# A minibinder for the AIR synthase-related protein

The target is the AIR synthase-related protein from Xanthomonadaceae.

Target sequence: EGAGAPAEHVLDDGTKLIDALMAPTALYVKPVLALLKAHGEAIHAMAHITGGGLTENIIRVVPDGLGLDIDATAWTLPPVFAWLQREGAVADAEMWRTFNCGIGFVLIASPEQAATLEQALDAQSLAHWRIGQVVPAHGDERVRIG

Starting binder: DDDDDFDDDVLYIFGDADDIPPNIIFPRSFFSKEQKEAYKKQLKEYRKEAKEINKEMKSKGRRVNINPKPVTFEFKSIEELIEYLKKLRQ

All structures and binding effects here are computed estimates, and none has been tested by experiment.

## The first strand and its adjoining loop

Trial 1 makes the binder replacements Asp16→Ile/Ile20→His, and predicted affinity increases. Asp16 had no steady contact, whereas Ile16 pairs its backbone with target Gly104 and Phe105 and packs against target Phe105, Leu107, Leu121 and Leu126, a nonpolar patch that should suit it. Position 20 moves from target Gly102–Gly104 to Ala23 and Thr25. The whole pose shifts too, so the gain is hard to apportion. This design becomes the running best.

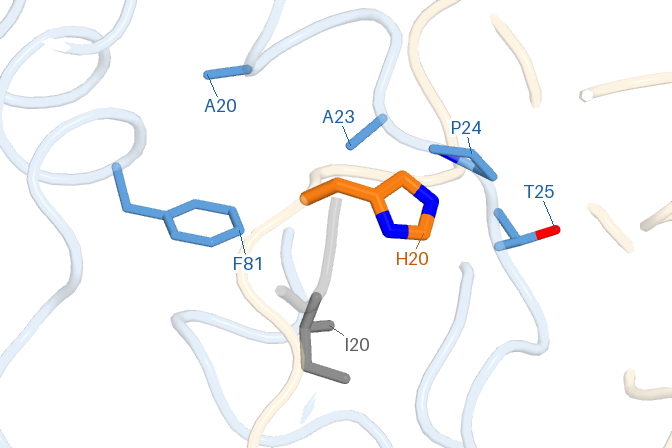
Ile20→His near target Ala23 and Thr25, with the old binder overlaid on the new pose, the old side chain gray, the new orange and target residues blue. Dashes in these pictures mark polar contacts in a single prediction; the text counts only contacts that most of the models share.

## The helices and nearby loops

In trial 2, Asp19→Glu/Phe26→Met/Met57→Lys underperforms the running best in silico. Met57, in the binder's first helix, lay against target Leu36, Ala45 and Met46; charged lysine finds no steady partner there, a plausible cost. Glu19 also approaches the like charge of target Asp13, and position 26 trades target Leu21 for Met22. None is kept.

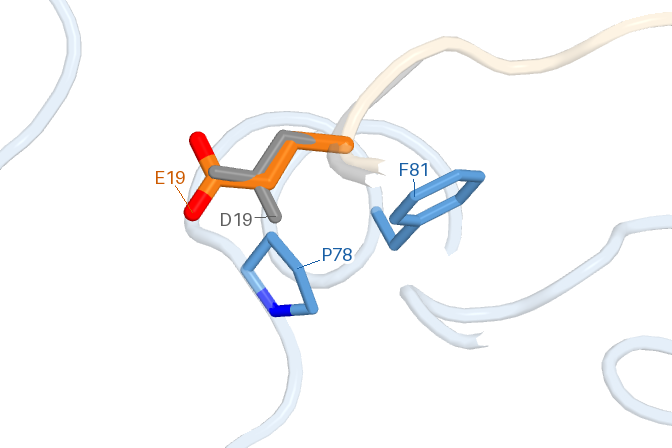
Asp19→Glu beside target Pro78 and Phe81.

Trial 3 tries Met57→Leu/Ile82→Ala/Arg89→Ala, and predicted binding is much weaker. Leu57 no longer reaches target Ala45. In the second helix, Ala82 loses target Trp83, and Ala89 cannot make arginine's hydrogen bond to the target backbone. Reduced packing at several sites probably adds up, and the set is discarded.

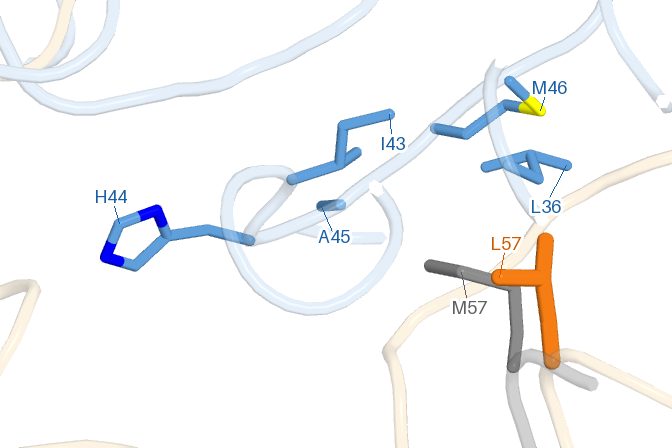
Met57→Leu among target Leu36, Ala45 and Met46.

With Ile24→Met/Glu79→Gln/Arg89→Ser in trial 4, predicted affinity is essentially unchanged, so the running best stands. Met24 rests on target Phe99 as isoleucine did, while Gln79 loses touch with target Pro6. Ser89 gives up arginine's hydrogen bond, suggesting that this bond was not the main loss in trial 3.

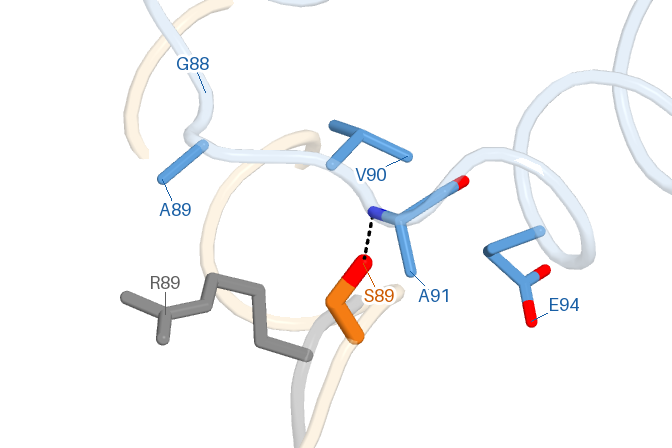
Arg89→Ser near target Ala89, Val90 and Ala91.

## Along the strands

Trial 5, Phe6→Met/Tyr12→Trp/Asp19→Tyr, performs on a par with the running best in silico. On the binder's first strand, Trp12 keeps the backbone bond to target Ala109 and exchanges target Ala114 for Gly132 and Gln133. Tyr19 still meets target Pro78, and Met6 drops phenylalanine's contacts with target Pro63 and Leu66. The larger aromatics bring no evident net benefit, and nothing is retained.

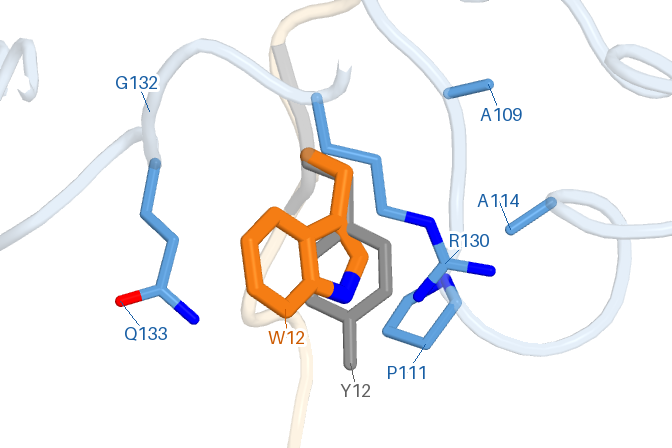
Tyr12→Trp near target Pro111, Arg130 and Gln133.

After Leu11→Glu/Pro68→Lys in trial 6, predicted binding holds level. Glu11 preserves leucine's packing and backbone pairing with target Val134, adding hydrogen bonds to target His44 and the Ser110 backbone. These may just repay the cost of partly burying a charge. Binder position 68 has no steady contact either way. The running best stays.

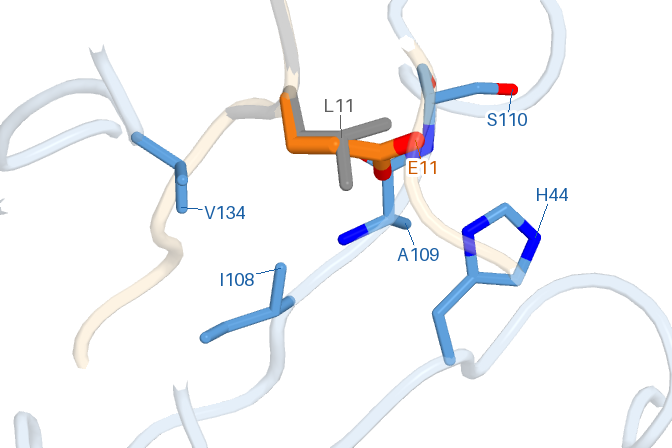
Leu11→Glu beside target His44, Ser110 and Val134.

Trial 7 introduces Glu45→Lys/Arg63→Lys/Lys69→Asn, with little change in predicted affinity, and is not carried forward. Binder positions 45 and 69 make no steady contact before or after. On the second strand, Lys63 loses target Pro63 but keeps its backbone bond to target Met46, which may matter more than the side chain.

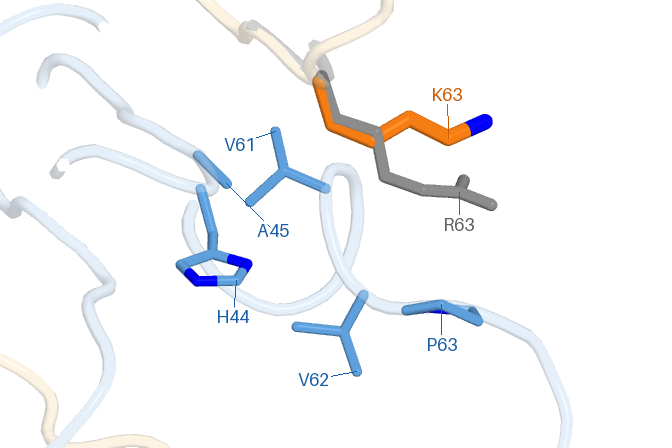
Arg63→Lys near target Val61 and Pro63.

In trial 8, Val10→Asp/Phe14→Leu/Ile66→Val outperforms the running best in silico and takes its place. Leu14 retains the backbone bond to target Leu107 and, though no longer packing on that residue, reaches target Leu117. Val66 adds target Met46 to its contacts with His48 and Phe105. Asp10 leaves target Gln133 and only grazes Pro111. Smaller nonpolar side chains may fit better at 14 and 66, but neither is tested alone.

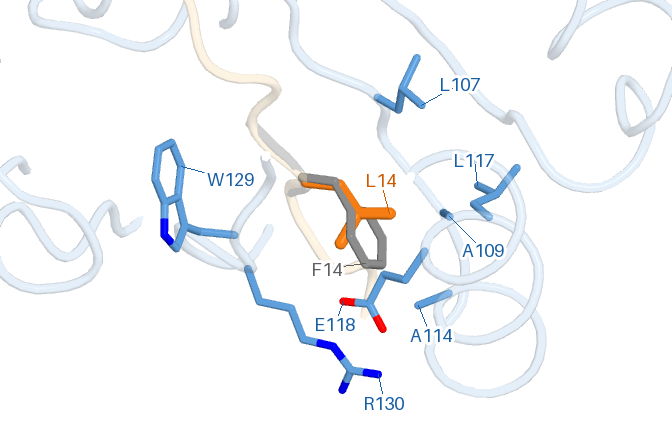
Phe14→Leu among target Leu107, Ala114, Leu117 and Glu118.

## The loop and the nonpolar contacts around it

Trial 9 tests Asp19→Glu/Pro22→Phe, and predicted binding stays about the same. Phe22 reaches target Thr25 and His48, where proline had no steady contact, while Glu19 packs on target Pro78 but again nears target Asp13. The effects may cancel, or both may be small. Neither is adopted.

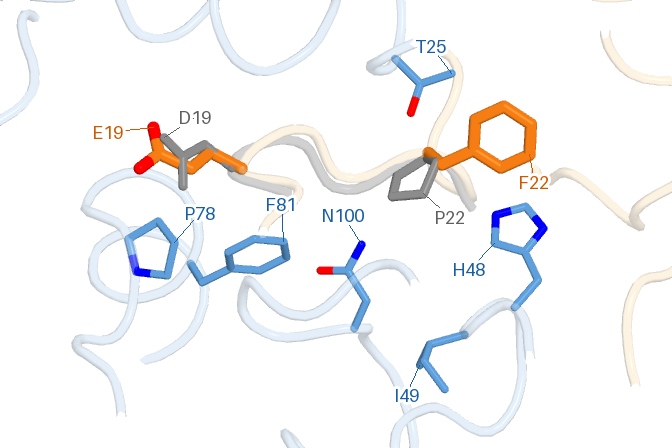
Pro22→Phe and Asp19→Glu with target Thr25, His48 and Pro78.

With Ile16→Asp/Tyr46→Leu in trial 10, predicted affinity decreases sharply. Asp16 keeps the backbone pairing but loses its packing on target Phe105, Leu107 and Leu121, so pairing alone appears insufficient. In the first helix, Leu46 scarcely reaches target Val29 and His48, which tyrosine covered while hydrogen-bonding to the histidine. Both losses could contribute, and both replacements are dropped.

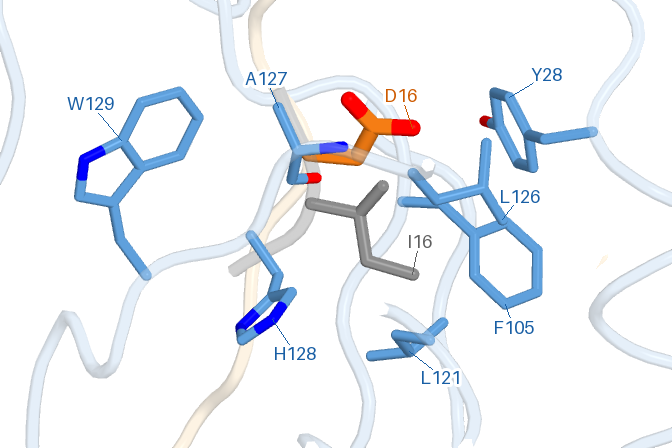
Ile16→Asp near target Phe105, Leu121 and Leu126.

Trial 11, Leu14→His/Val66→Ala, underperforms in silico and is set aside. The more polar His14 loses target Leu117 and Arg130. Ala66 loses target Met46 and only brushes His48 and Phe105. Together with trial 8, this suggests that these sites favor medium-sized nonpolar side chains, and that shrinking them helps only so far.

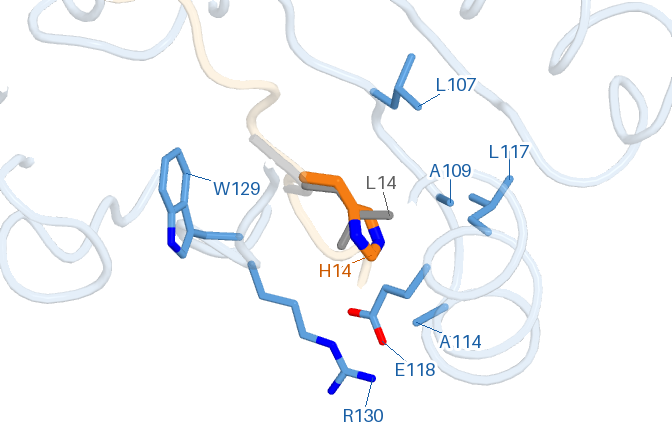
Leu14→His beside target Ala114, Leu117 and Glu118.

For Gln42→Met/Tyr46→Val/Leu85→Ile in trial 12, predicted binding is weaker, leaving the running best in place. Met42 still touches target Pro24, and Ile85 keeps target Leu84 and Phe99 while adding Gly88. The clearest loss is at binder position 46, where valine is too short to reach target His48 and makes only marginal contact with Val29.

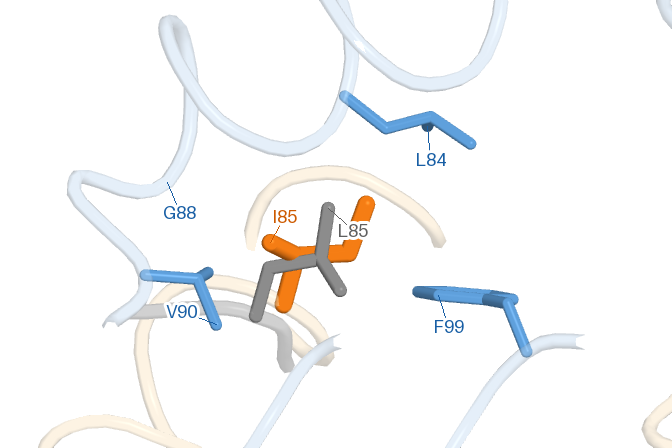
Leu85→Ile near target Leu84, Gly88 and Phe99.

Trial 13 brings Ala17→Arg/Asn23→Asp/Tyr46→Phe, and predicted affinity increases, making this the running best. Phe46 gives up the hydrogen bond to target His48 but still covers it and Val29, and adds target Ala26. The ring therefore seems more important than the hydroxyl. Asp23 settles against target Thr50 and hydrogen-bonds to the Gly51 backbone. Arg17 has the same partners as alanine, target Ala127 and Trp129, so its contacts reveal no advantage.

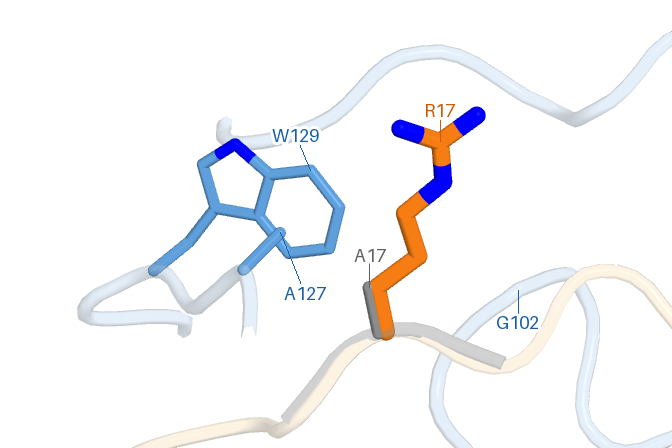
Ala17→Arg beside target Ala127 and Trp129.

In trial 14, Asp18→Pro/Glu37→Lys/Glu49→Asn gives weaker predicted binding. Asp18 hydrogen-bonded to target Tyr28 and paired its backbone with target Gly102. Proline, lacking both a carboxylate and a backbone NH, makes neither bond, which is the likeliest cost. Asn49 adds target Leu33, and binder position 37 stays out of contact. The set is not kept.

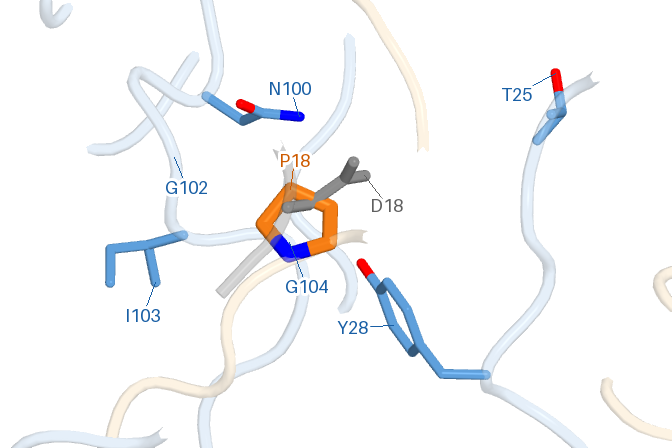
Asp18→Pro near target Tyr28, Gly102 and Gly104.

Predicted affinity under trial 15's His20→Phe/Ala50→Ile decreases, so the running best remains. Phe20 keeps the backbone bond to target Asn100 but loses target Thr25, a polar neighbor that may suit histidine better. Ile50 packs more fully on target Val29 than alanine did, yet farther away binder Ile78 loses target Leu17 and Trp83. The contacts do not single out a cause.

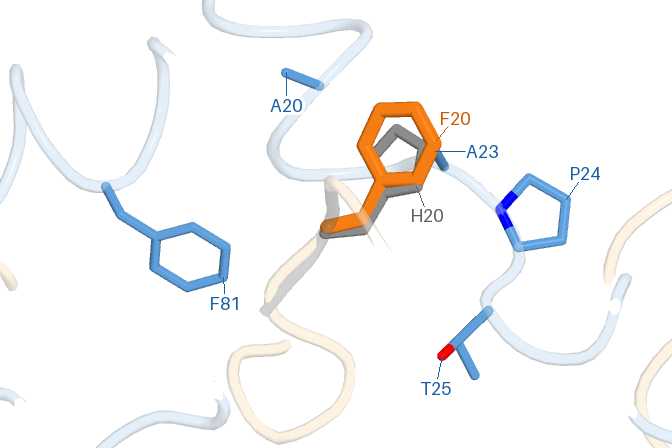
His20→Phe beside target Ala23 and Thr25.

## Helix contacts and the strand's side chains

Trial 16, Lys60→Arg/Lys86→Arg, matches the running best in silico without displacing it. Arg60 forms a salt bridge with target Glu41 but leaves target Leu36. Arg86 gains a salt bridge with target Glu87 and a hydrogen bond to its backbone. Surface charge pairs compete with water, which may explain why they add so little.

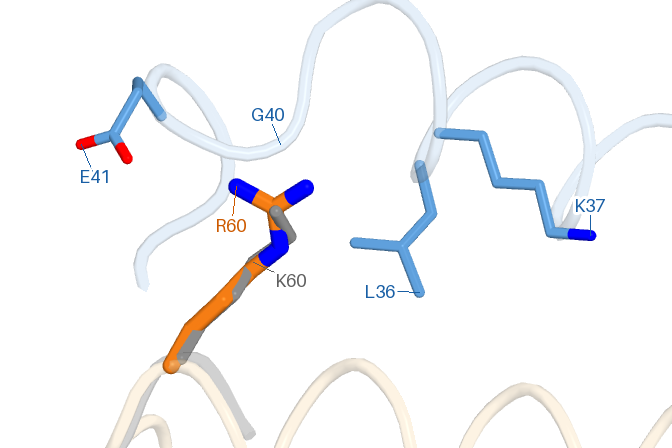
Lys60→Arg near target Leu36, Gly40 and Glu41.

With Ile13→Phe/Leu14→Phe/Arg17→Ala in trial 17, predicted binding is weaker. Phe13 extends beyond isoleucine's contacts to target Ile58, Ile70, Ile108 and Val134, but Phe14 loses target Leu117. Ala17 keeps arginine's partners. Two neighboring rings may crowd the strand's fit, although the replacements are not separated. All are dropped.

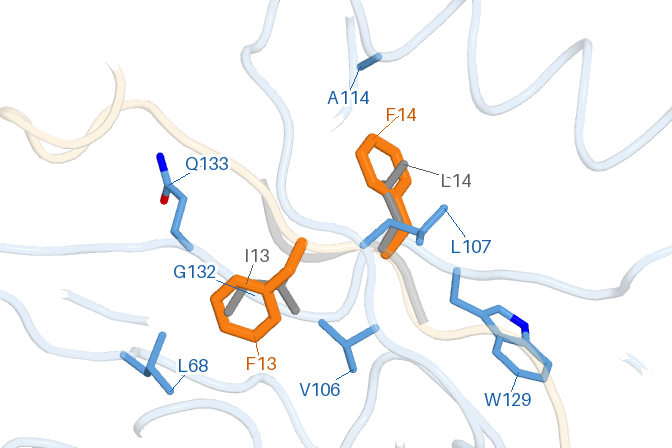
Ile13→Phe and Leu14→Phe with target Leu68, Val106, Leu107 and Ala114.

Trial 18 combines Phe26→Arg/Ala50→Tyr/Ile53→Phe and underperforms by a wide margin in silico. Arg26 abandons phenylalanine's nonpolar contact with target Leu21. Tyr50 packs on target Val29 and His48, and Phe53 spreads onto target Val29, Val32 and Leu36. Meanwhile binder Phe46 loses target Ala26, so the added bulk may disturb how the helix sits. The running best is unchanged.

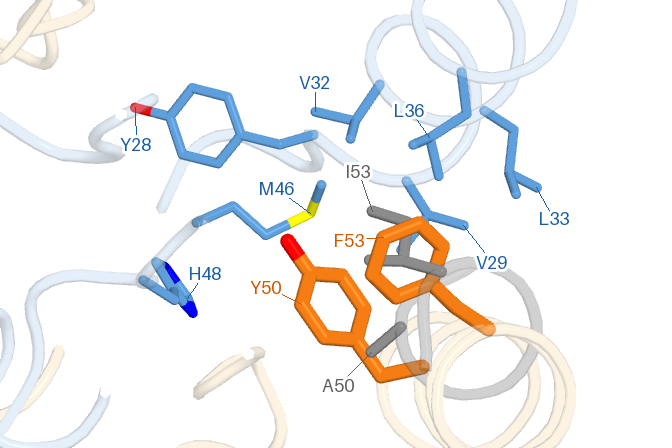
Ile53→Phe and Ala50→Tyr against target Val29, Val32, Leu33 and His48.

In trial 19, Asn67→Pro/Lys86→Arg leaves predicted affinity about where it was and is not adopted. Binder position 67, in a loop, has no steady contact with either residue. Arg86 still touches target Gly88 and again hydrogen-bonds to the Glu87 backbone, with no evident benefit.

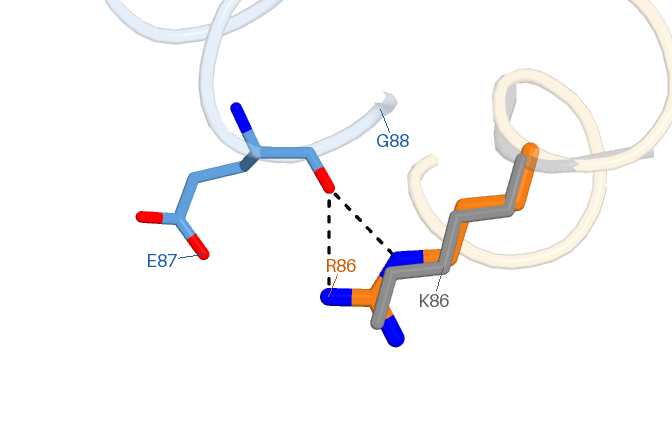
Lys86→Arg beside target Glu87 and Gly88.

## What the target wants from a binder

The best design overall comes from trial 13 and carries the replacements of trials 1, 8 and 13. Its predicted binding is much stronger than that of the starting binder.

Final binder: DDDDDFDDDDLYILGIRDDHPPDIIFPRSFFSKEQKEAYKKQLKEFRKEAKEINKEMKSKGRRVNVNPKPVTFEFKSIEELIEYLKKLRQ

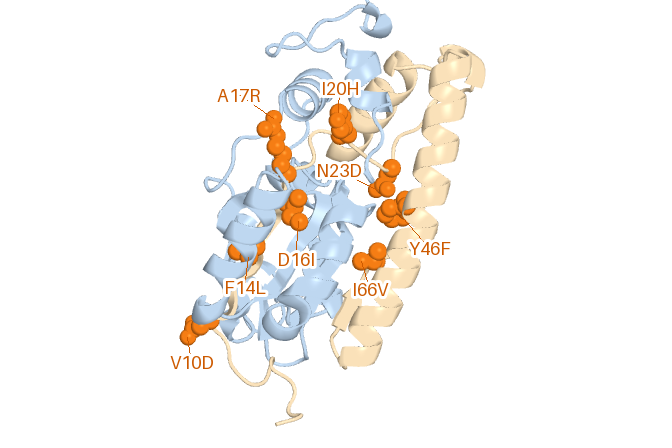
The whole final complex, with the target pale blue, the binder pale orange and side chains that differ from the start as orange spheres.

Because replacements came in groups, the preferences at individual positions are inferences. The predictions favor a binder whose first strand pairs with the target's strands and fills the nonpolar spaces alongside. Binder Ile13 lies against target Leu68 and Val106, Leu14 against target Ala114 and Leu117, and Ile16 against target Phe105, Leu107 and Leu121. In the following loop, they favor Asp18 and Asp23 as hydrogen-bond partners for target Tyr28 and Gly51, with His20 beside target Thr25.

On the binder's first helix, the models favor an aromatic ring at 46 over target Val29 and His48, a small residue at 50, isoleucine at 53 and methionine at 57 against target Leu36 and Met46. Binder Val66 adds packing on target His48 and Phe105. Nonpolar Phe26, Ile82 and Leu85 cover target Leu21, Trp83 and Leu84 respectively.

The predictions argue against charge at binder positions 16, 26 and 57, proline at 18, aliphatic residues at 46, alanine at 66 and 82, and paired rings at 13 and 14 or at 50 and 53. Extra surface salt bridges bring no clear predicted gain, and touching more of the target does not by itself improve a design.